# Supplementary Note: Remodelling a two-helix minibinder interface on a DAGKc domain

## The starting complex

The target is a DAGKc domain-containing protein from Planococcaceae, possibly one domain of a longer chain. Domains of this family are typically found in lipid kinases. The binder is an 85-residue minibinder.

Target sequence: MEKAMIIINPTSGKEQGTSCIEQLKKQLAHYEVTVCETQKEGDATDFAKEACKQQLDLVVLVGGDGTVHEGINGLAEQTYRPKVGVVPLGTVNDFARALSIPLDVEGAIACIGGPSVEVDIGKLNGRYFTNVVAIGSLPDSVGNVSSEQKSMLGSLAYAWEGTKAAFQHETYSFDIDADGQQFSEESLLVLVALTNSVGGMSTIADQAAVDDGYLHGFVVKSGSVLTIAKLMTKIAAGTFRDDKDVHAFRAHQMTINGPSDIQLNVDGDMMEHLPAHFSILPKHITVYGKRQ

Starting binder sequence: MEEEILKVFKDFDKLLKRTSRVFSKSSEESGLSDEDRELILTVNENMSILKKKLKKSKDPGQQENLIKIMRVVIKMVNRVIDEAQ

Predicted starting complex, target first:
């Protein structure tokens, strides 16, 4: 008999969560199912590690991008890695969007046991990310929001609402090595993305795919307040990638250096500091869903 | 959420009216260079696209993010115009 673990954050969409478990048990009627409810940050990582140790056949991550991030961090580089299902209960759900997983509970559950994709996982300084890392002028206020409510794009909006980047023209000097090609930029913001869905908008890295084997870098060059405003609207409108004020590049590994006190935003959470050492784990996790 | 959407649309309409008045002046009178004027025009065109996206959106996460972005951009453009006068 196959074995499955459901990892769920009970505070995300609380009423939907209870109904979700019941629907999942019906879909997984041929599995021996264990339900693990998270109580604090890090629990989903610990549960996912346990699922790997027990060599379970399936892990279902029920929550938003924060729960997915923690779950993937528990699976990444483990000797045995279960297949993954995602039931998106968050506000943004970038990972589910990148895999064409329906954002309604019934549709998401129906994907489990169907088509699957082997997705790339990003590695950063001994941690893992699934979507995007942002480096530069970011507000600290995001740290007080639950993992299910955090948004990379919302963080960017707050960073630029009358902050250092907009008023004080604060830029940073970044030294970047991308697959051995070295360059330096004065920049407000560097983005490193794996997927094309950032902040609920599937356009910042429209050439990015969950399994294309690349880290996609975007250096937002320094410019006037109006240049920044233009780029913000282009990100949201889906016309960002070919702007003359953005240096776009891709790599299998990269190092980004700059001021040592800059904290990174990794899949929506503020963590880590420069220097940032990125690499890719190609086709590392099998997830029920579809390429693009 | 509907209240926030209507508020940001109202604020964007005010920005468009303000932009039209500023663009009726010369660059010396407004304090805005030709480059600034081109950037503001591009921003307002993109904001109109965002307004259409927000009108059609049924996704609360997308709605929230679009509102936040539009609000910040409106403040940035208004501030630039304020400082030029």
């Amino acid at each position: 008999m196959e074995k499955a673990m459901i990892i769920i954050n009970p505070t995300s969409g609380k009423e939907q969560g209870t109904s979700c478990i019941e629907q999942l048990k019906k879909q997984l009627a041929h599995y021996e199912v264990t339900v693990c409810e998270t109580q604090k940050e890090g629990d989903a990582t610990d549960f996912a590690k346990e699922a790997c140790k027990q060599q379970l056949d399936l892990v279902v991550l029920v929550g938003g991008d924060g729960t997915v991030h923690e779950g993937i961090n528990g699976l990444a580089e483990q000797t045995y890695r279960p297949k993954v299902g995602v039931v998106p209960l968050g506000t943004v759900n970038d990972f589910a969007r990148a895999l064409s997983i329906p954002l309604d509970v019934e549709g998401a559950i129906a994907c489990i046991g169907g088509p699957s994709v082997e997705v790339d996982i990003g590695k950063l300084n001994g941690r893992y990310f699934t979507n995007v890392v942002a480096i530069g002028s970011l507000p600290d206020s995001v740290g007080n929001v639950s993992s299910e409510q955090k948004s990379m794009l919302g963080s960017l909006a707050y960073a630029w609402e009358g902050t250092k980047a907009a008023f004080q023209h604060e830029t940073y000097s970044f030294d970047i090595d991308a697959d051995g090609q070295q360059f330096s930029e004065e920049s407000l913001l560097v983005l490193v993305a794996l997927t094309n869905s950032v902040g609920g908008m599937s356009t910042i890295a429209d050439q990015a795919a969950v399994d294309d084997g690349y880290l996609h870098g975007f250096v937002v060059k320094s410019g006037s307040v109006l240049t920044i405003a233009k780029l913000m609207t282009k990100i949201a409108a889906g016309t960002f990638r070919d702007d003359k004020d953005v240096h776009a590049f891709r790599a299998h590994q990269m190092t980004i250096n700059g001021p040592s006190d800059i904290q990174l935003n990794v899949d929506g959470d503020m963590m880590e500091h420069l220097p940032a050492h990125f690499s890719i784990l190609p086709k590392h996790i099998t997830v029920y869903g579809k390429r693009q | 959420m509907e209240e926030e959407i209507l508020k940001v649309f109202k604020d964007f309409d005010k920005l468009l009216k303000r932009t039209s008045r500023v663009f009726s002046k010369s660059s010396e009178e407004s304090g805005l260079s030709d480059e600034d004027r081109e950037l503001i025009l591009t921003v307002n065109e993109n904001m109109s696209i965002l307004k259409k996206k927000l009108k059609k959106s049924k996704d609360p996460g997308q709605q929230e993010n679009l509102i936040k972005i539009m609000r910040v951009v409106i403040k940035m453009v208004n501030r630039v115009i304020d400082e030029a006068q």

Everything here, from the structures to the effects on binding, is computed and not measured.

In the starting model, the binder's helices 2 and 3 lie against the target. Helix 2 runs along target residues 226 to 237: binder Asp36, Leu39 and Ile40 meet Leu226, Val43 meets Ala229 and Lys230, and Leu50 meets Thr233, Ala236 and Ala237. Binder Asn46 contacts Thr233 and hydrogen-bonds to it, while Lys53 hydrogen-bonds to the backbone of Ala236.

Helix 3 covers a second target helix as well. Binder Val72 touches Ala157, Trp160, Glu161 and Met232, and Lys75 forms a salt bridge with Glu161. In the loop between the binder's helices, Asp59 pairs with target Arg97. This design is the first baseline.

## Helix 3 against the target's 154–161 segment

The first mutant combines K68F and M76L. In the baseline, binder Lys68 lies on Tyr158, and Met76 touches Val225, Ile228 and Ala229. Once the K68F and M76L variant is adopted, the binder is predicted to bind the target as before, so the baseline stays. Phe68 touches Ala157 and Tyr158; Leu76 keeps Val225 and adds Phe167, but gives up Ile228 and Ala229. At position 76, one hydrophobic side chain probably stands in for another.

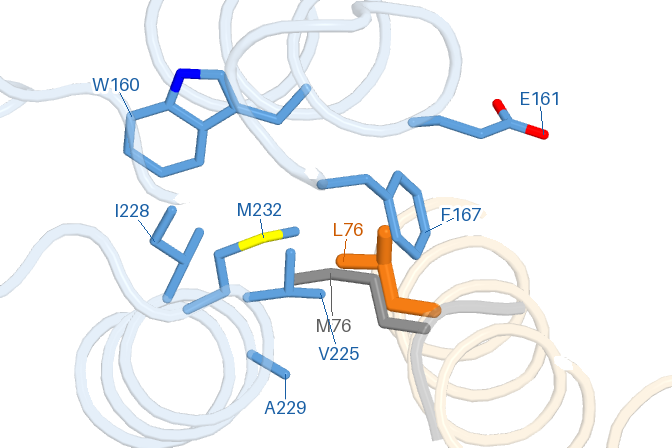
M76L (old side chain gray, new one orange) beside the target's Trp160, Phe167, Val225 and Ile228 (blue), and the whole mutant's consequence for predicted complex formation with the target: no difference. The close-ups each come from a single predicted structure, whose polar contacts are dashed; only those that persist from model to model count as bonds in the text.

The second mutant pairs D36E with K68F. Binder Asp36 touches Leu226, and Lys68 again lies on Tyr158. According to the prediction, the pair makes the binder no better or worse at holding the target, and the baseline is kept. Glu36 retains Leu226 and Phe68 reaches Ala157 and Tyr158, but neighbouring Val72 loses Ala157 and Trp160. The aromatic ring's new contact may simply be offset by that loss.

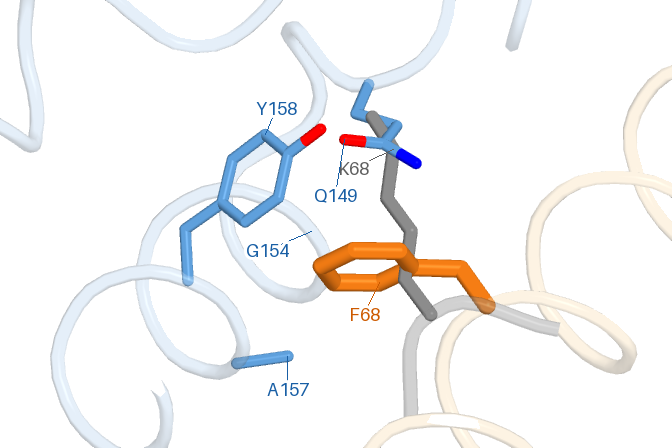
K68F beside the target's Gln149, Gly154, Ala157 and Tyr158, and the whole mutant's consequence for predicted complex formation with the target: no difference.

The third mutant carries Q62E, N65S, K68F and V72S. Binder Gln62 grazes Gly200, Asn65 hydrogen-bonds to the backbone of Gly199, Lys68 lies on Tyr158, and Val72 touches Ala157, Trp160, Glu161 and Met232. Introduced into the baseline, the four replacements produce a plain predicted gain in binding to the target.

Glu62 now lies near Arg97 as well as Gly200, Ser65 keeps the hydrogen bond, Phe68 meets Gly154 and Ala157, and Ser72 has only marginal contacts. Nearby, Val73 gains Ala229 and Met76 gains Met232. An acid near Arg97 is a plausible help, but no variant isolates the cause, and K68F has already appeared in two mutants without a gain. All four replacements enter the new baseline.

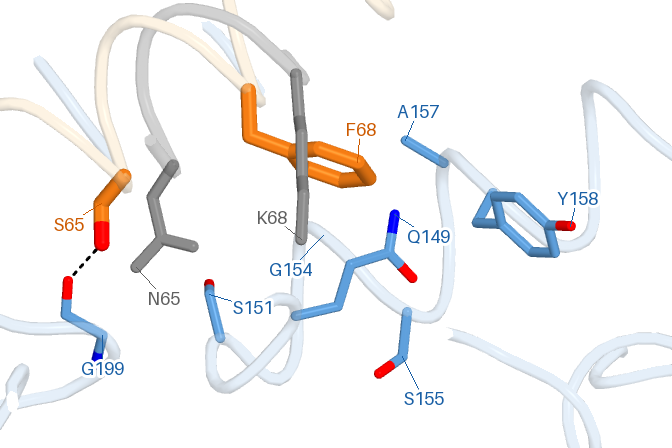
N65S and K68F beside the target's Gln149, Gly154, Ala157, Tyr158 and Gly199, and the whole mutant's consequence for predicted complex formation with the target: a gain.

## The helix 2 face and the start of helix 3

The fourth mutant joins D36E to V43I. Binder Asp36 touches Leu226; Val43 touches Ala229 and Lys230. Swapping in D36E and V43I will, by prediction, leave the binder an equally good binder of the target, and the baseline does not change. Glu36 keeps its contact, Ile43 adds Leu226, and Val73 adds Met232. Isoleucine is only slightly larger than valine, so the change in character is probably too small to matter.

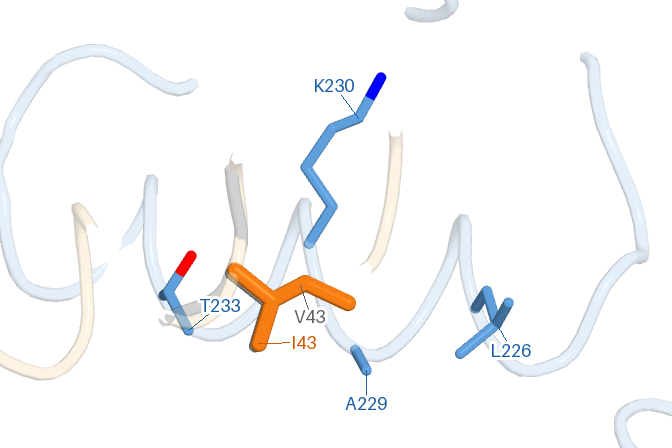
V43I beside the target's Leu226, Ala229, Lys230 and Thr233, and the whole mutant's consequence for predicted complex formation with the target: no difference.

The fifth mutant combines E64K and K75N. Binder Glu64 skims Thr91, while Lys75 forms its salt bridge with Glu161. Once the E64K and K75N variant is adopted, the binder is predicted to bind the target as before; the baseline stands. Lys64 touches Thr91 and Glu148, Asn75 keeps only a slight contact with Glu161, and Ile69 loses Met201. The new lysine's attraction to acidic Glu148 may compensate for the lost salt bridge.

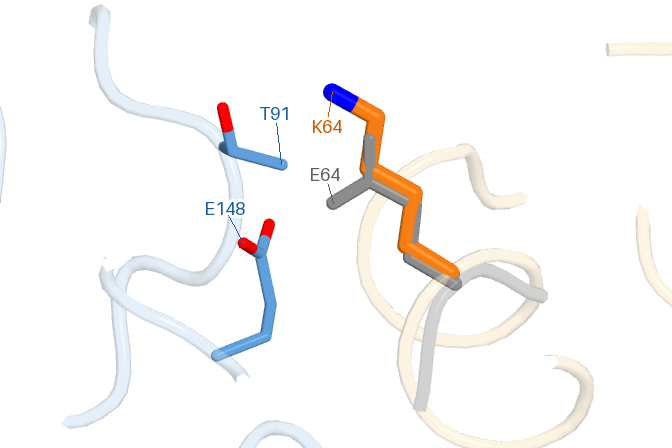
E64K beside the target's Thr91 and Glu148, and the whole mutant's consequence for predicted complex formation with the target: no difference.

The sixth mutant holds L39V, E62I, E64R and I69V. Binder Leu39 touches Leu226 and Lys230, Glu62 grazes Arg97 and Gly200, Glu64 skims Thr91, and Ile69 meets Met201 and Met232. According to the prediction, the four together make the binder no better or worse at holding the target, so none is carried forward.

Val39 and Ile62 keep their predecessors' contacts, and Arg64 adds a light touch on Glu148. Val69 exchanges Met201 for Leu153 and Ala236, while Lys53 hydrogen-bonds to the backbone of Ala237. Valine probably serves at 39 and 69 because it remains hydrophobic.

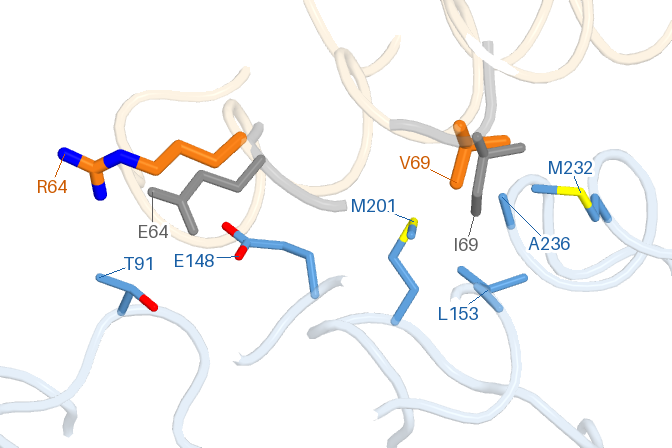
I69V and E64R beside the target's Thr91, Glu148, Leu153, Met201 and Met232, and the whole mutant's consequence for predicted complex formation with the target: no difference.

## Around Leu226, Thr233 and Glu161

The seventh mutant brings together L39W, N46Y, S72M and K75R. Binder Leu39 touches Leu226 and Lys230, Asn46 contacts and hydrogen-bonds to Thr233, Ser72 lies lightly near Ala157, Glu161 and Met232, and Lys75 pairs with Glu161. Introduced into the baseline, these replacements produce a large predicted loss in binding to the target, and the baseline is retained.

Trp39 keeps the old contacts, Met72 gains fuller ones, including Trp160, and Arg75 preserves the salt bridge. Tyr46, however, touches Lys234 and loses Thr233 altogether. That lost polar contact is the clearest suspect, though the four changes are not separated.

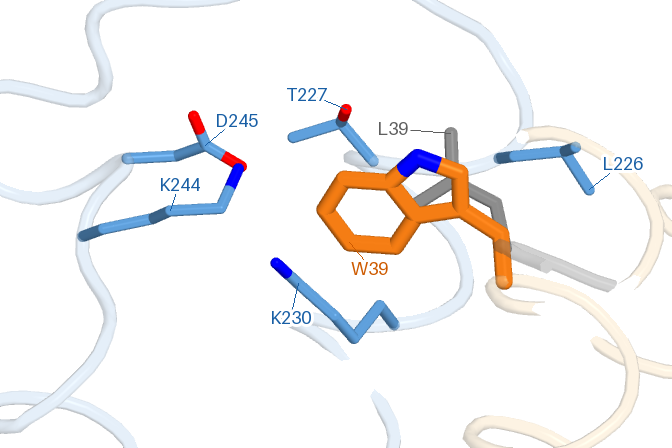
L39W beside the target's Leu226, Thr227, Lys230, Lys244 and Asp245, and the whole mutant's consequence for predicted complex formation with the target: a loss.

The eighth mutant contains L50V, G61A, R71N and E83L. Binder Leu50 touches Thr233, Ala236 and Ala237; Gly61 lies at the fringe of Thr91, Arg97 and Gly199; Arg71 and Glu83 have no lasting contact. Swapping in these four will, by prediction, leave the binder an equally good binder of the target, with the baseline unchanged. Val50 retains only Ala236, Ala61 stays marginal, and Asn71 remains free of the target. Ile69 loses Met201, while Leu83 reaches Phe167, a hydrophobic contact that may offset some of the losses.

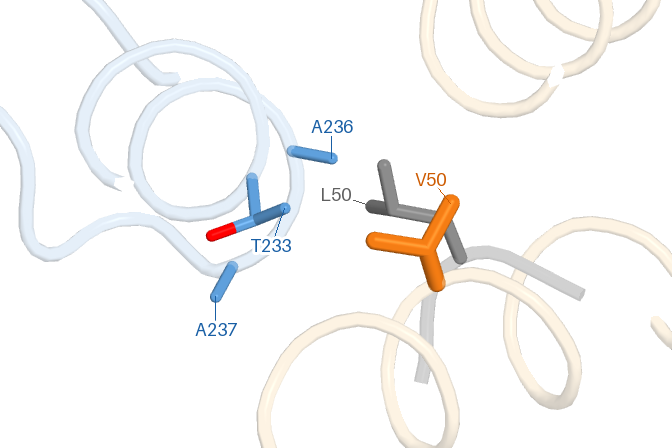
L50V beside the target's Thr233, Ala236 and Ala237, and the whole mutant's consequence for predicted complex formation with the target: no difference.

The ninth mutant pairs E64D with S72E. Binder Glu64 skims Thr91, and Ser72 sits lightly near Ala157, Glu161 and Met232. Once the E64D and S72E variant is adopted, the binder is predicted to bind the target as before, and the baseline remains. Asp64 lightly touches Thr91 and Leu153. Glu72 makes firmer contact with Glu161 and Met232, but its negative charge lies close to that of Glu161, and repulsion may cancel the benefit.

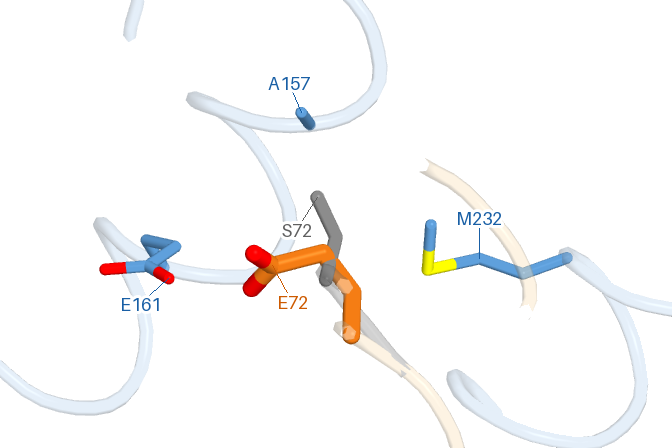
S72E beside the target's Ala157, Glu161 and Met232, and the whole mutant's consequence for predicted complex formation with the target: no difference.

## The hydrophobic core and the helix 3 entrance

The tenth mutant combines I69R and V80Y. Binder Ile69 touches Met201 and Met232, and Val80 touches Val225 and Leu226. According to the prediction, the pair makes the binder far worse at holding the target, so the baseline is kept. The model no longer places the binder reliably, leaving no new contacts to interpret. A charged arginine among hydrophobic residues is a likely problem, but V80Y may contribute.

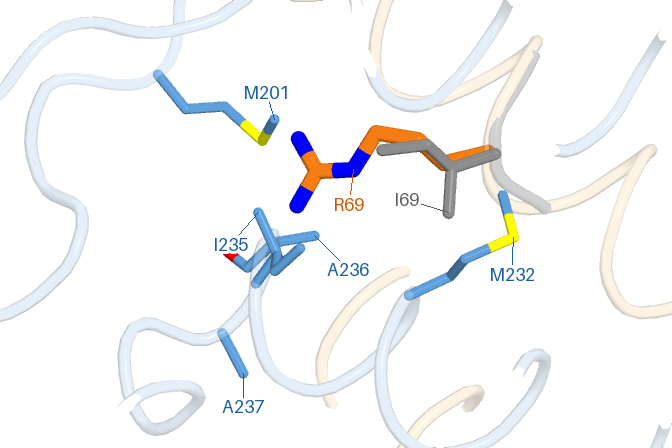
I69R, laid onto the earlier design's pose, beside the target's Met201, Met232, Ile235, Ala236 and Ala237, and the whole mutant's consequence for predicted complex formation with the target: a loss.

The eleventh mutant carries G61P, E62G, M76R and R79V. Binder Gly61 skirts Thr91, Arg97 and Gly199, and Glu62 grazes Arg97 and Gly200. Met76 touches Ala157, Trp160, Val225, Ala229 and Met232, while Arg79 hydrogen-bonds to the backbone of Glu161. Introduced into the baseline, the set produces a plain predicted loss in binding to the target and is not adopted.

Pro61 and Gly62 have only marginal contacts. Arg76 hydrogen-bonds to the backbone of Trp160 and Glu161 but loses Ala157, Ala229 and Met232; Val79 touches nothing lasting. Leu66 gains Ala236 and Ser72 gains Trp160, yet Leu50 loses Thr233, Ile69 loses Met201, and the Asp59–Arg97 salt bridge disappears. Charge replacing a hydrophobic side chain at 76 may be costly, but the effects are not separated.

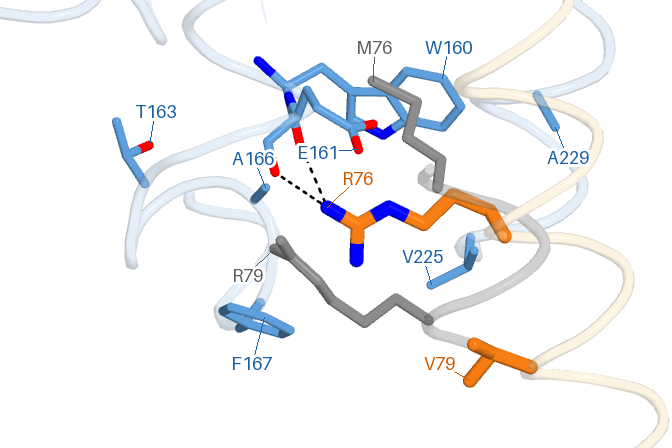
M76R and R79V beside the target's Trp160, Glu161, Phe167, Val225 and Ala229, and the whole mutant's consequence for predicted complex formation with the target: a loss.

The twelfth mutant has L39I, V43W, N46S and K75R. Binder Leu39 touches Leu226 and Lys230, Val43 touches Ala229 and Lys230, Asn46 hydrogen-bonds to Thr233, and Lys75 pairs with Glu161. Swapping in these replacements will, by prediction, leave the binder a much weaker binder of the target; the baseline stays.

Ile39, Trp43 and Arg75 keep the listed contacts, and Ile49 gains Ala237. Ser46 still touches Thr233 but loses the hydrogen bond, and Val80 loses Val225. The missing hydrogen bond and the bulk of Trp43 are both possible causes.

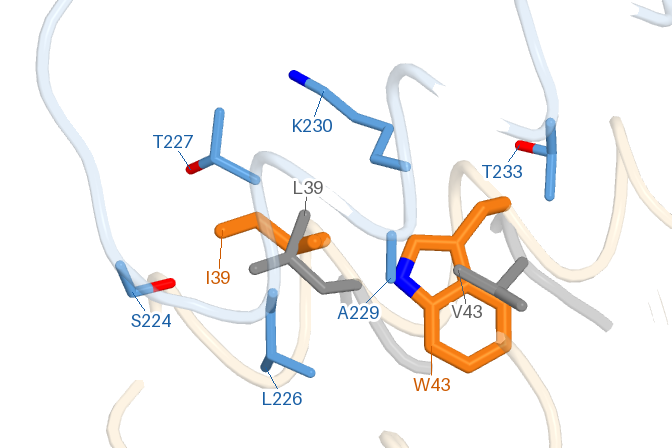
L39I and V43W beside the target's Leu226, Thr227, Ala229, Lys230 and Thr233, and the whole mutant's consequence for predicted complex formation with the target: a loss.

The thirteenth mutant joins L50A to G61V. Binder Leu50 touches Thr233, Ala236 and Ala237, and Gly61 lies at the edge of Thr91, Arg97 and Gly199. Once the L50A and G61V variant is adopted, the binder is predicted to bind the target far more tightly. Both replacements enter the baseline.

Ala50 retains only a faint contact with Ala236, while Val61 meets Val92. Asn46 and Ile49 now reach Ala237, and Leu66 reaches Ala236, although Ser65 loses its hydrogen bond to Gly199. The smaller alanine may let neighbouring side chains approach, while Val61 adds a hydrophobic contact; their shares remain unknown.

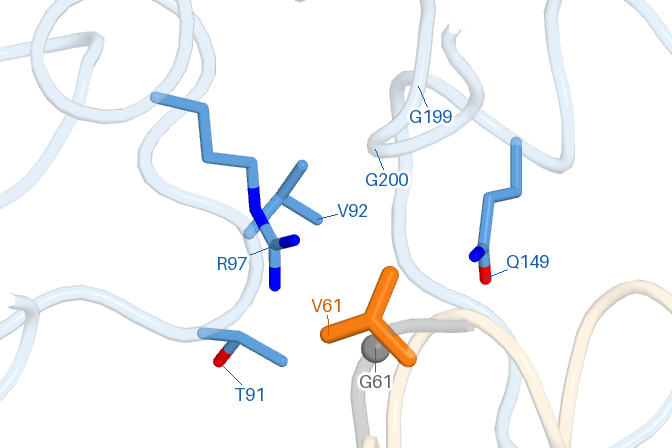
G61V beside the target's Thr91, Val92, Arg97, Gln149 and Gly199, and the whole mutant's consequence for predicted complex formation with the target: a gain.

## Positions 68, 76 and 43 in the updated baseline

The fourteenth mutant combines F68L and M76L. Binder Phe68 touches Leu153, Gly154, Ala157 and Met232; Met76 touches Trp160, Val225, Ile228, Ala229 and Met232. According to the prediction, the pair makes the binder no better or worse at holding the target, and the baseline is unchanged. Leu68 keeps Gly154 and Ala157 and adds Tyr158. Leu76 keeps Val225 and Ala229 and adds Glu161 and Phe167. Both positions stay hydrophobic, which probably explains the tolerance.

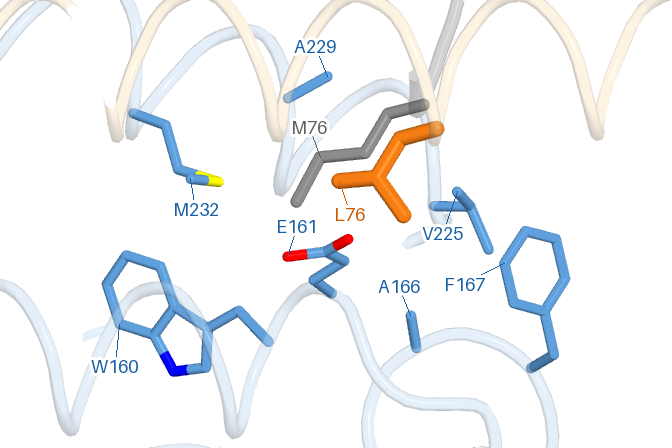
M76L beside the target's Trp160, Glu161, Phe167, Val225, Ala229 and Met232, and the whole mutant's consequence for predicted complex formation with the target: no difference.

The fifteenth mutant pairs S20K with V43I. Binder Ser20, on helix 1, has no lasting contact with the target, and Val43 touches Ala229 and Lys230. Introduced into the baseline, the pair produces no net predicted change in binding to the target, so neither is retained. Lys20 also stays clear of the target. Ile43 adds Leu226, but Met76 loses Ile228, and these small shifts may balance.

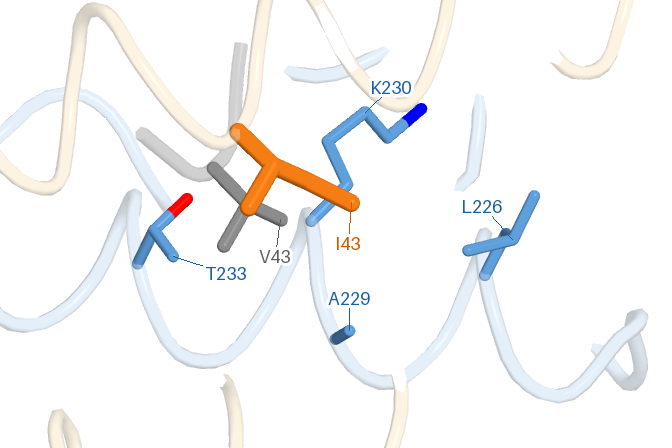
V43I beside the target's Leu226, Ala229, Lys230 and Thr233, and the whole mutant's consequence for predicted complex formation with the target: no difference.

## The final design

The best design is the thirteenth mutant, which carries Q62E, N65S, K68F, V72S, L50A and G61V relative to the start. It is predicted to bind far better than the starting design, and its modelled interface is confident.

Final binder sequence: MEEEILKVFKDFDKLLKRTSRVFSKSSEESGLSDEDRELILTVNENMSIAKKKLKKSKDPVEQESLIFIMRSVIKMVNRVIDEAQ

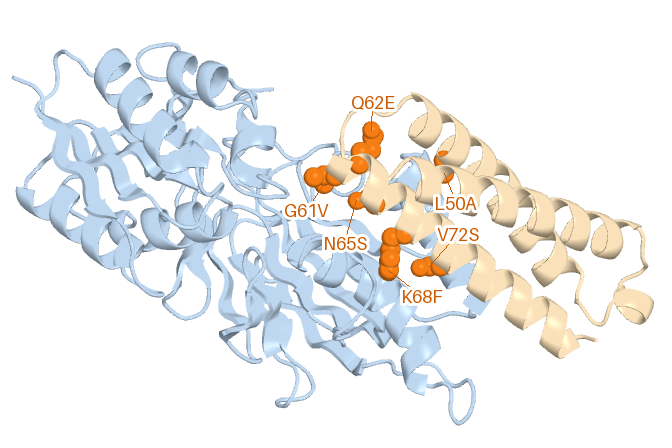
The whole final complex, with the target in pale blue, the binder in pale orange, and the side chains that differ from the start shown as orange spheres.

## What this target wants from a binder

The predictions favor two helices that combine a hydrophobic core with a few well-placed polar contacts. On helix 2, position 39 accepts leucine or valine beside Leu226 and Lys230, and position 43 accepts valine or isoleucine. Asn46 appears worth keeping for its hydrogen bond to Thr233: both mutants that lose it are much weaker, although each also carries K75R and other changes. Position 50 seems to suit a small alanine, but only the mutant that also carries G61V shows the large gain.

On helix 3, positions 69 and 76 favor uncharged, hydrophobic side chains: isoleucine or valine at 69, methionine or leucine at 76. Arginine at either accompanies a loss, though never alone. Phenylalanine and leucine both serve at 68. Position 72 tolerates serine and glutamate, so filling it is not clearly necessary. Valine at 61 gains a contact with Val92, whereas alanine there brings no predicted change.

Charge matters mainly at the edges. Lysine at 75 can pair with Glu161, yet asparagine is tolerated alongside E64K, so that salt bridge may not be essential. Asp59 is a reasonable partner for Arg97. The main things to avoid are charge within the hydrophobic core and the loss of Asn46; large aromatic residues on helix 2 also deserve caution, since they appear only in much weaker mutants whose causes remain unseparated.